# Fitting a nanobody to the sheet of ribosomal protein bS6

The surface covered by this nanobody was a β-sheet face of bS6, a protein of the bacterial small ribosomal subunit, along with a neighbouring loop and part of a helix. Nothing here was measured experimentally: both structures and binding effects were computed.

Target sequence: MNKYEAMFIVNPDLPEEERKALFGQINDAVIKNKGAVSQSAVWSEKRKLIFAIKKHQEGVFYLINFNLDPEAITELGRIYKLNENILRVLMLKVK

Starting nanobody: EVQLVESGGGVVQPGGSLRLSCAASGFTLSDYNMYWYRQAAGIERELIASILFDGFTLYVDSVKGRFTISRDNSENTMYLQMNSLRAEDTGLYYCAAGFDDDEVADLYWGQGTLVTVSS

Here is the predicted structure of the unmutated complex.
Amino acid sequence: MNKYEAMFIVNPDLPEEERKALFGQINDAVIKNKGAVSQSAVWSEKRKLIFAIKKHQEGVFYLINFNLDPEAITELGRIYKLNENILRVLMLKVK
Amino acid sequence: EVQLVESGGGVVQPGGSLRLSCAASGFTLSDYNMYWYRQAAGIERELIASILFDGFTLYVDSVKGRFTISRDNSENTMYLQMNSLRAEDTGLYYCAAGFDDDEVADLYWGQGTLVTVSS
Repeated sequence: MNKYEAMFIVNPDLPEEERKALFGQINDAVIKNKGAVSQSAVWSEKRKLIFAIKKHQEGVFYLINFNLDPEAITELGRIYKLNENILRVLMLKVK
Repeated sequence: EVQLVESGGGVVQPGGSLRLSCAASGFTLSDYNMYWYRQAAGIERELIASILFDGFTLYVDSVKGRFTISRDNSENTMYLQMNSLRAEDTGLYYCAAGFDDDEVADLYWGQGTLVTVSS
């Protein structure tokens, strides 16, 4: 298993309950792919973006640290790209 | 031939300050997301601060308000200003660059610089 870190910029217009559900879905996608989430945190609840992403001028920032087999990372990325409420994901391989 | 070279680590008393530097060569630092990680004894390496390509800065709660990440594009160097240092800040500090050519950016790591906070 490799160590990864992912930062998400999510739709800031989601009601709080839907935003919490989205964070759960983000974590569950790792678990569904036989990974484990070791840490998660909201870094910023609502923040102006220097440039718009998918017509949004603000975003909510969410960070997870997780372990996952490298063979599963492509499928995880596909799952996140299909979610319209995930404006951007940055996935980092940590040594 | 990408290189990241950290410097500025040392021994400091609680409440003190240090400024870490991460000099980059082989790429333009401001074109990429840059990160500071630290590793304390017995703990896995953890992200503590980020400066994104657009200048946006992010911090974990444990360092927010005490640490400031910045960069000087004319010197191709990133900095971490660490104030109000505590014993739990002791560890090996790494800078890292995130090159985003694939779905997952491989982090390119420096060698680390040791920070020791002790009385």

Numbering is sequential along each chain and follows no antibody scheme. Initially, the binder's CDR2 lay against the target's Trp43, Arg47, Phe51 and Phe61, its CDR3 ran alongside target residues Met91 to Val94, and its framework reached the target's Lys3 and Glu5.

## CDR2 and the target's sheet and loop

Step 1 put phenylalanine in place of Asp54, isoleucine in place of Phe56 and histidine in place of Asp106. Asp54 had rested on the target's Phe51 and Phe56 on its Arg47 and Phe61, while Asp106 grazed its Lys93. The variant ranked worse than the start and was dropped. It had no reliable binding pose, so contacts could not explain the result.

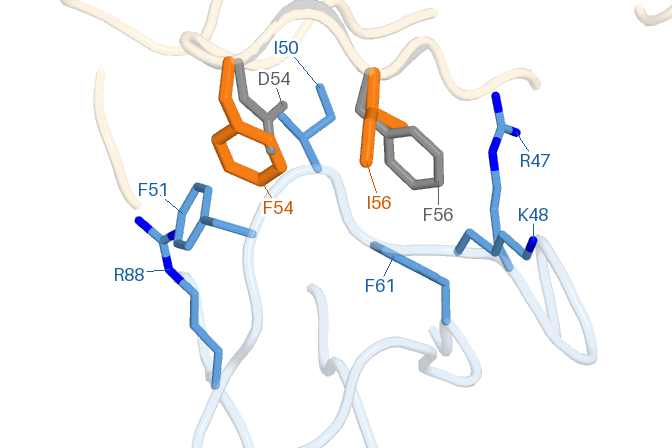
Isoleucine in place of Phe56 and phenylalanine in place of Asp54, overlaid on the earlier pose, with old side chains gray, new ones orange and target residues, including Arg47, Phe51 and Phe61, blue. The close-ups each come from a single predicted structure, whose polar contacts are dashed; a bond that most other predictions lack is treated as absent in the text.

Step 2 put isoleucine in place of Leu52, isoleucine in place of Thr57 and asparagine in place of Gly98. Leu52 had brushed the target's Leu90, Thr57 had a backbone hydrogen bond to its Arg47, and Gly98 had no consistent partner. Predicted binding was greatly improved, and this became the current lead.

Ile52 now packed against the target's Met7 and Asn98 against its Leu92, while Ile57 kept the backbone bond. The binder's Phe53 also settled on the target's Ile9 and Leu90, and Asp100 formed a salt bridge with its Arg88, although the binder's Val104 and Leu107 lost some packing. Fuller coverage of the hydrophobic sheet probably explained the gain, but no single swap could be credited.

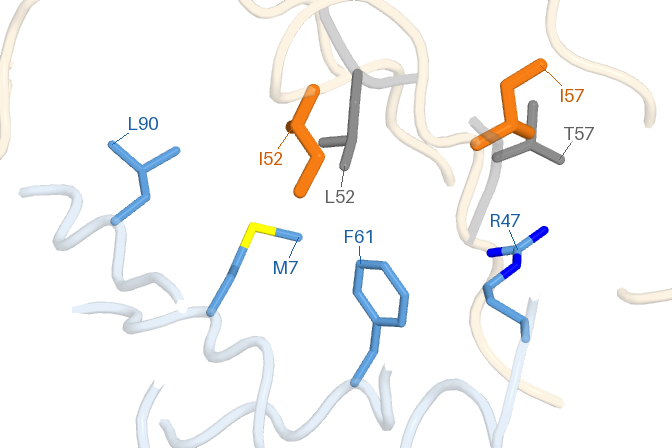
Isoleucine in place of both Leu52 and Thr57, with the target's Met7, Arg47, Phe61 and Leu90.

Step 3 tried leucine in place of Ile52, leucine in place of Phe56 and aspartate in place of Tyr59. In the current lead, Ile52 touched the target's Met7, Phe56 lay against its Leu49, Ile50 and Phe61, and Tyr59 skimmed its Trp43. This combination ranked far worse. No dependable pose emerged, perhaps because two hydrophobic contacts were reshaped at once.

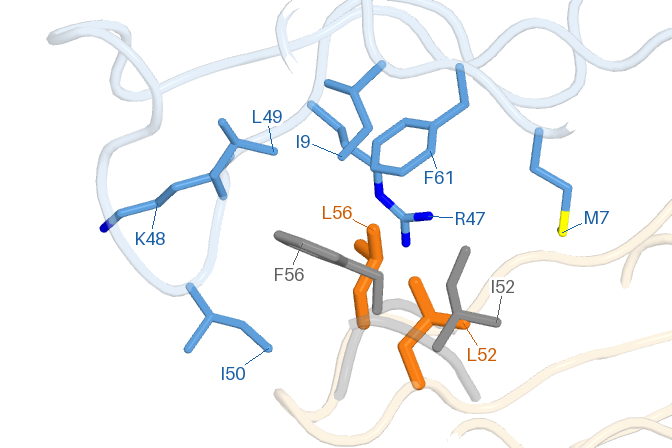
Leucine in place of both Phe56 and Ile52, overlaid on the earlier pose near the target's Met7, Leu49, Ile50 and Phe61.

## The Trp43 patch and the strand beside CDR3

Step 4 introduced phenylalanine in place of Leu58, asparagine in place of Asp100 and arginine in place of Ala105. Leu58 had packed against the target's Trp43 and Phe61, Asp100 had paired with its Arg88, and Ala105 had made backbone hydrogen bonds with its Met91 and Lys93. The swaps were predicted to be strongly deleterious. The binder could not be placed reliably, with crowding and the lost charge both plausible causes.

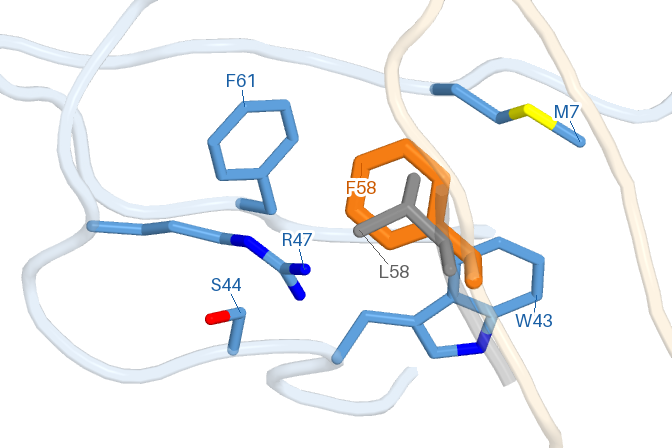
Phenylalanine in place of Leu58, with the target's Met7, Trp43 and Phe61.

Step 5 placed aspartate in place of Glu103, leucine in place of Val104 and glycine in place of Asp106. Glu103 had formed a salt bridge with the target's Lys81 and a backbone bond with its Met91. Val104 had sat against the target's Ile73 and Met91, and Asp106 just reached its Lys93. Predicted binding was sharply reduced, and the pose became uncertain. Shorter reach, altered branching and a flexible glycine may together have unsettled CDR3.

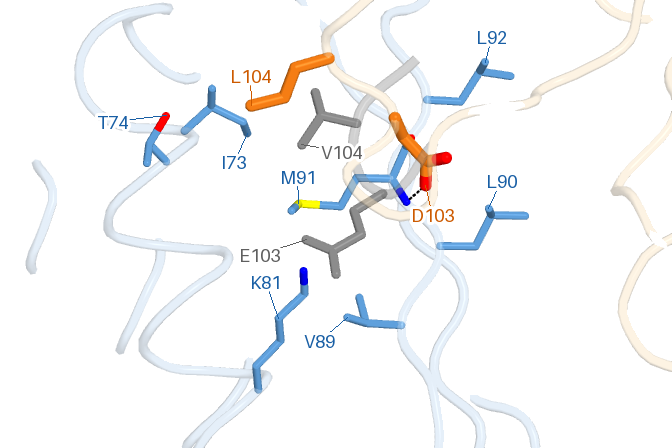
Aspartate in place of Glu103 and leucine in place of Val104, with the target's Ile73, Lys81 and Met91.

Step 6 tested histidine in place of Asn98, which touched the target's Leu92, and glycine in place of Ala105, whose backbone paired with the target's Met91 and Lys93. The pair was expected to hurt considerably. No clear pose remained. Glycine can make the same backbone bonds, but its flexibility may have made them costlier, or histidine may have fitted poorly.

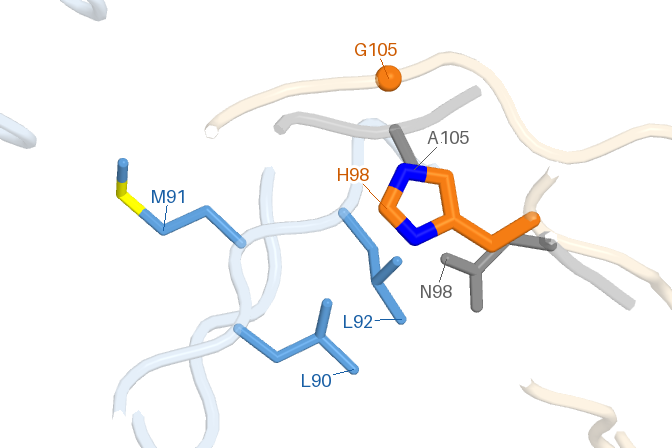
Glycine in place of Ala105 and histidine in place of Asn98, with the target's Leu90, Met91 and Leu92.

Step 7 used isoleucine in place of Phe53 and phenylalanine in place of Asn98. Phe53 had covered the target's Ile9, Arg88 and Leu90, and Asn98 its Leu92. The design ranked far worse and lacked a trustworthy pose. Both new side chains were hydrophobic, suggesting that shape and size mattered beyond hydrophobicity alone.

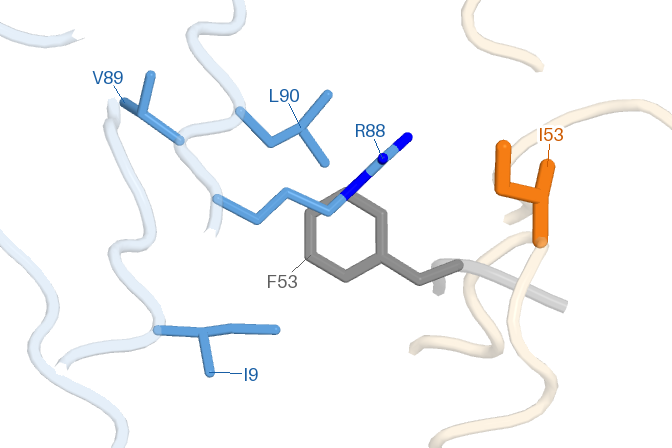
Isoleucine in place of Phe53, with the target's Ile9, Arg88 and Leu90.

Step 8 brought valine in place of Leu58 and arginine in place of Tyr59. Leu58 had leaned on the target's Trp43 and Phe61, whereas Tyr59 hardly met that tryptophan. Predicted binding was much reduced, with no settled pose. Valine may have been too short to reach the aromatic patch, though the arginine could also have contributed.

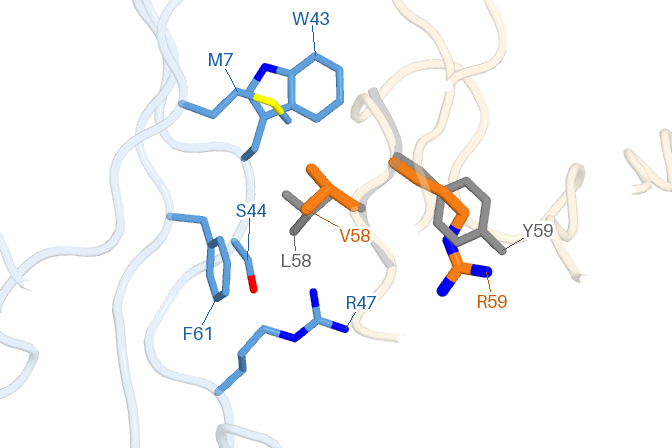
Valine in place of Leu58 and arginine in place of Tyr59, overlaid on the earlier pose near the target's Trp43 and Phe61.

Step 9 combined asparagine in place of Phe53, phenylalanine in place of Leu58 and glutamate in place of Asp106. The old residues had met, respectively, the target's Ile9, Arg88 and Leu90, its Trp43 and Phe61, and, faintly, its Lys93. This set was predicted to be highly deleterious. The pose was unresolved, but a small polar residue at 53 and extra bulk at 58 could each have spoiled hydrophobic packing.

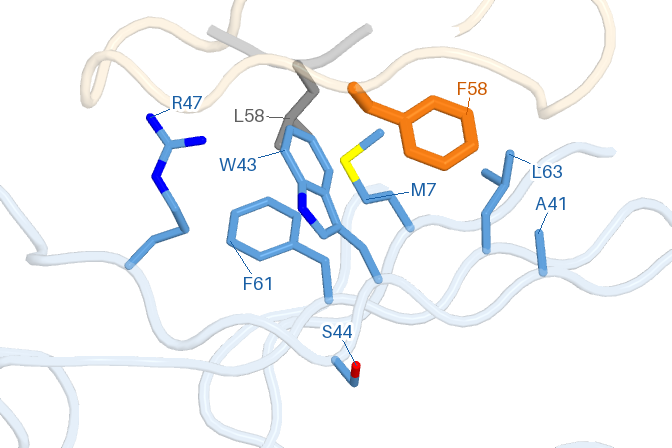
Phenylalanine in place of Leu58, with the target's Met7, Trp43, Phe61 and Leu63.

## Around the target's Leu92

Step 10 put valine in place of Ser50, which grazed the target's Met7, and glutamate in place of Leu107, which packed against its Leu92. The result ranked far worse. Glu107 gained a salt bridge with the target's Lys93, but Val50 found no steady partner and the binder shifted. Its Leu47, Ile52 and Phe53 lost their respective contacts with the target's Glu5, Met7 and Ile9. The new charge pair apparently could not repay that lost packing.

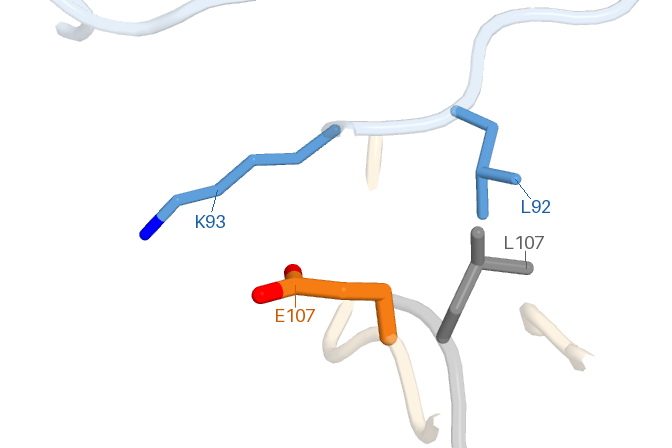
Glutamate in place of Leu107, with the target's Leu92 and Lys93.

Step 11 tried asparagine in place of Tyr35 and serine in place of Asp54. Tyr35, in CDR1, had rested on the target's Leu92, while Asp54 lightly touched its Ile50 and Phe51. The swaps were expected to hurt badly. No reliable pose was found, and losing the large ring against the sheet was one plausible reason.

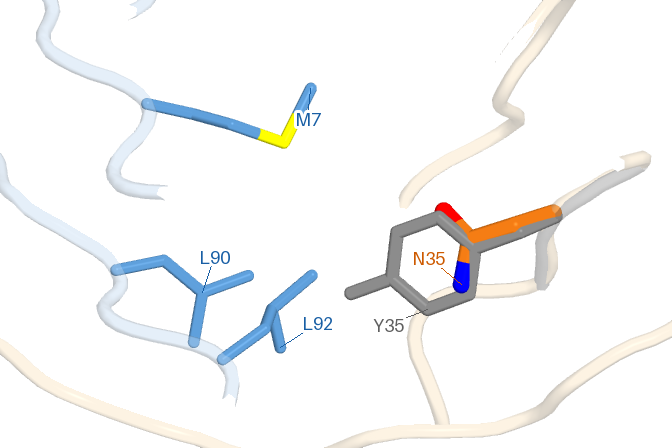
Asparagine in place of Tyr35, overlaid on the earlier pose near the target's Met7, Leu90 and Leu92.

## The target's loop around Ile50

Step 12 introduced histidine in place of Phe53, methionine in place of Phe56 and threonine in place of Ile57. Phe53 had contacted the target's Ile9, Arg88 and Leu90, Phe56 its Leu49, Ile50 and Phe61, and Ile57 its Arg47 through a backbone bond. Predicted binding was reduced. Met56 and Thr57 preserved their predecessors' contacts, and Asp54 gained packing against the target's Phe51. However, His53 had no stable partner and Ile52 lost the target's Met7, pointing to poorer coverage of the sheet as the likely cost.

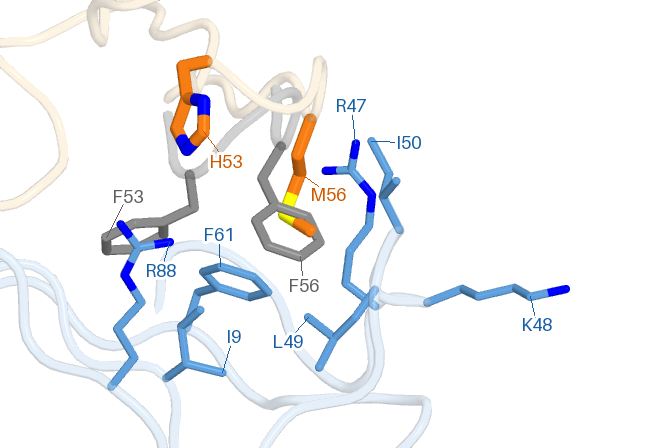
Methionine in place of Phe56 and histidine in place of Phe53, with the target's Ile9, Leu49, Ile50, Phe61 and Arg88.

Step 13 tested glycine in place of Asp54, which skimmed the target's Ile50 and Phe51, and tyrosine in place of Phe56, which lay against its Leu49, Ile50 and Phe61. The variant ranked better and became the current lead. Tyr56 retained the ring's packing and added a hydrogen bond to the backbone of the target's Ile50, a residue Gly54 only brushed. The added hydroxyl offered a likely explanation, although glycine's share could not be separated.

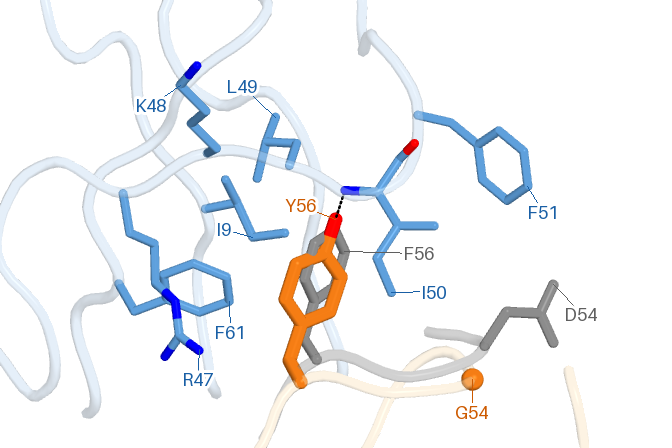
Tyrosine in place of Phe56 and glycine in place of Asp54, with the target's Leu49, Ile50, Phe51 and Phe61.

## CDR3 beside the target's helix

Step 14 used threonine in place of Ile57 and valine in place of Glu103. Ile57 had its backbone bond to the target's Arg47, while Glu103 by now only grazed the target's Thr74 and Met91. The pair was predicted to be deleterious. Thr57 added another hydrogen bond to that arginine, and Val103 made a backbone bond with the target's Met91. The binder's Tyr35 gained contact with the target's Met7 as Leu58 lost it, and Val104 lost the target's Tyr4. These mixed changes did not clearly explain the result.

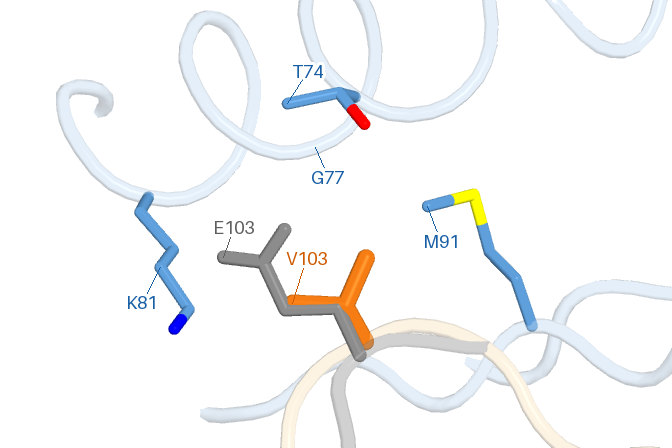
Valine in place of Glu103, with the target's Thr74, Lys81 and Met91.

Step 15 combined leucine in place of Ile52, leucine in place of Glu103 and serine in place of Asp106. Ile52 had packed against the target's Met7, with Glu103 only brushing its Thr74 and Met91, and Asp106 its Lys93. This ranked far worse than the current lead, and the pose was indeterminate. Weaker packing at 52 was possible, since leucine had lacked that methionine contact in the starting design.

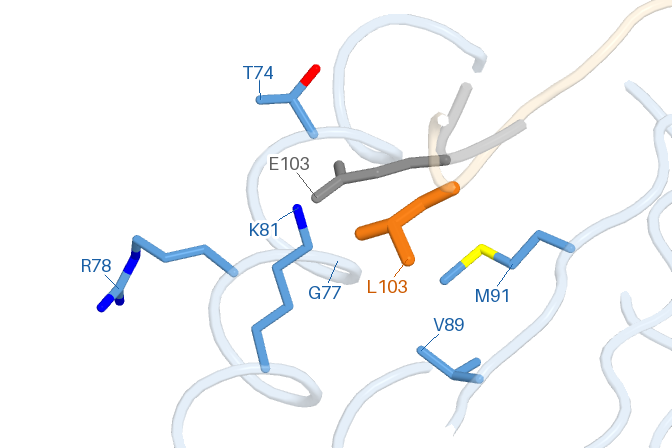
Leucine in place of Glu103, with the target's Thr74, Arg78, Lys81 and Met91.

Step 16 put leucine in place of Ile52, histidine in place of Asn98 and leucine in place of Glu103. The old residues had touched, respectively, the target's Met7, its Leu92 and, marginally, its Thr74 and Met91. Predicted binding was greatly reduced. There was no dependable pose to interpret. Each swap had appeared in another unfavorable combination, but none had been tried alone.

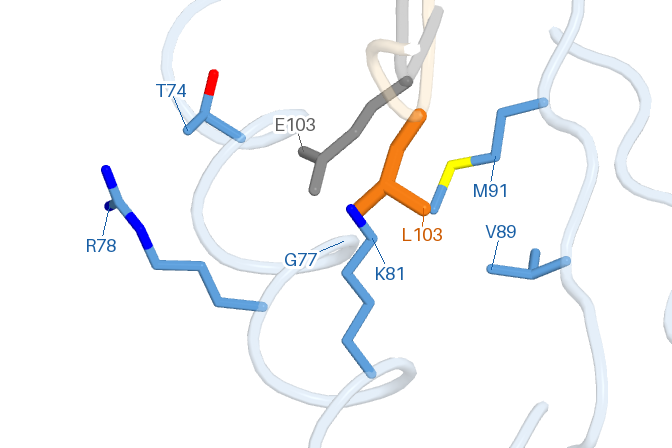
Leucine in place of Glu103, beside the target's Thr74, Gly77, Val89 and Met91.

## The whole interface

The best design came from step 13 and carried Ile52, Gly54, Tyr56, Ile57 and Asn98 as its changes. It ranked far better than the start, and its predicted interface was moderately confident.

Final nanobody: EVQLVESGGGVVQPGGSLRLSCAASGFTLSDYNMYWYRQAAGIERELIASIIFGGYILYVDSVKGRFTISRDNSENTMYLQMNSLRAEDTGLYYCAANFDDDEVADLYWGQGTLVTVSS

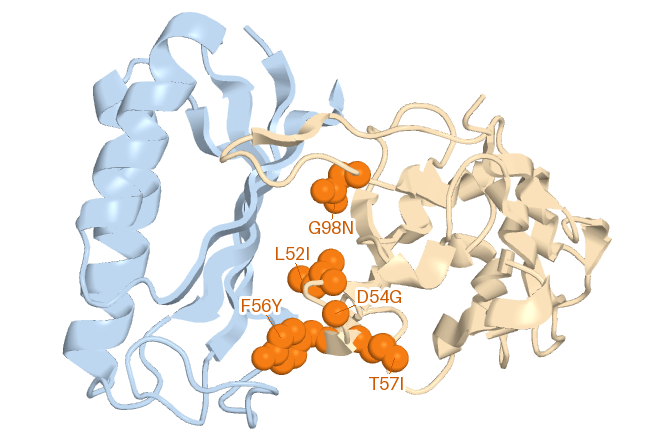
The final complex, with the target pale blue, the binder pale orange and side chains that differ from the start as orange spheres.

The predictions favored closely fitted hydrophobic side chains across the sheet: β-branched Ile52 on the target's Met7, aromatic Phe53 on its Ile9, Arg88 and Leu90, and medium-sized Leu58 on its Met7, Trp43 and Phe61. At the loop, they favored Tyr56, a ring that could both pack and hydrogen bond, accompanied by Gly54 and Ile57.

The favored design also surrounded the target's Leu92 with the binder's Tyr35, compact Asn98 and nonpolar Leu107. Val104 packed against the target's Tyr4, Ile73 and Met91, and Ala105 paired with the backbone of its Met91 and Lys93. Framework contacts, including Tyr37 with the target's Glu5 and Glu44 with its Lys3, persisted but were never varied.

Because swaps always came in groups, the cautions applied to combinations. The predictions disfavored those that replaced the binder's Phe53 or Tyr35, resized Leu58, restored leucine at 52, enlarged Asn98 or disturbed Val104 and Ala105. They also went against gaining a salt bridge or hydrogen bond at the expense of existing packing.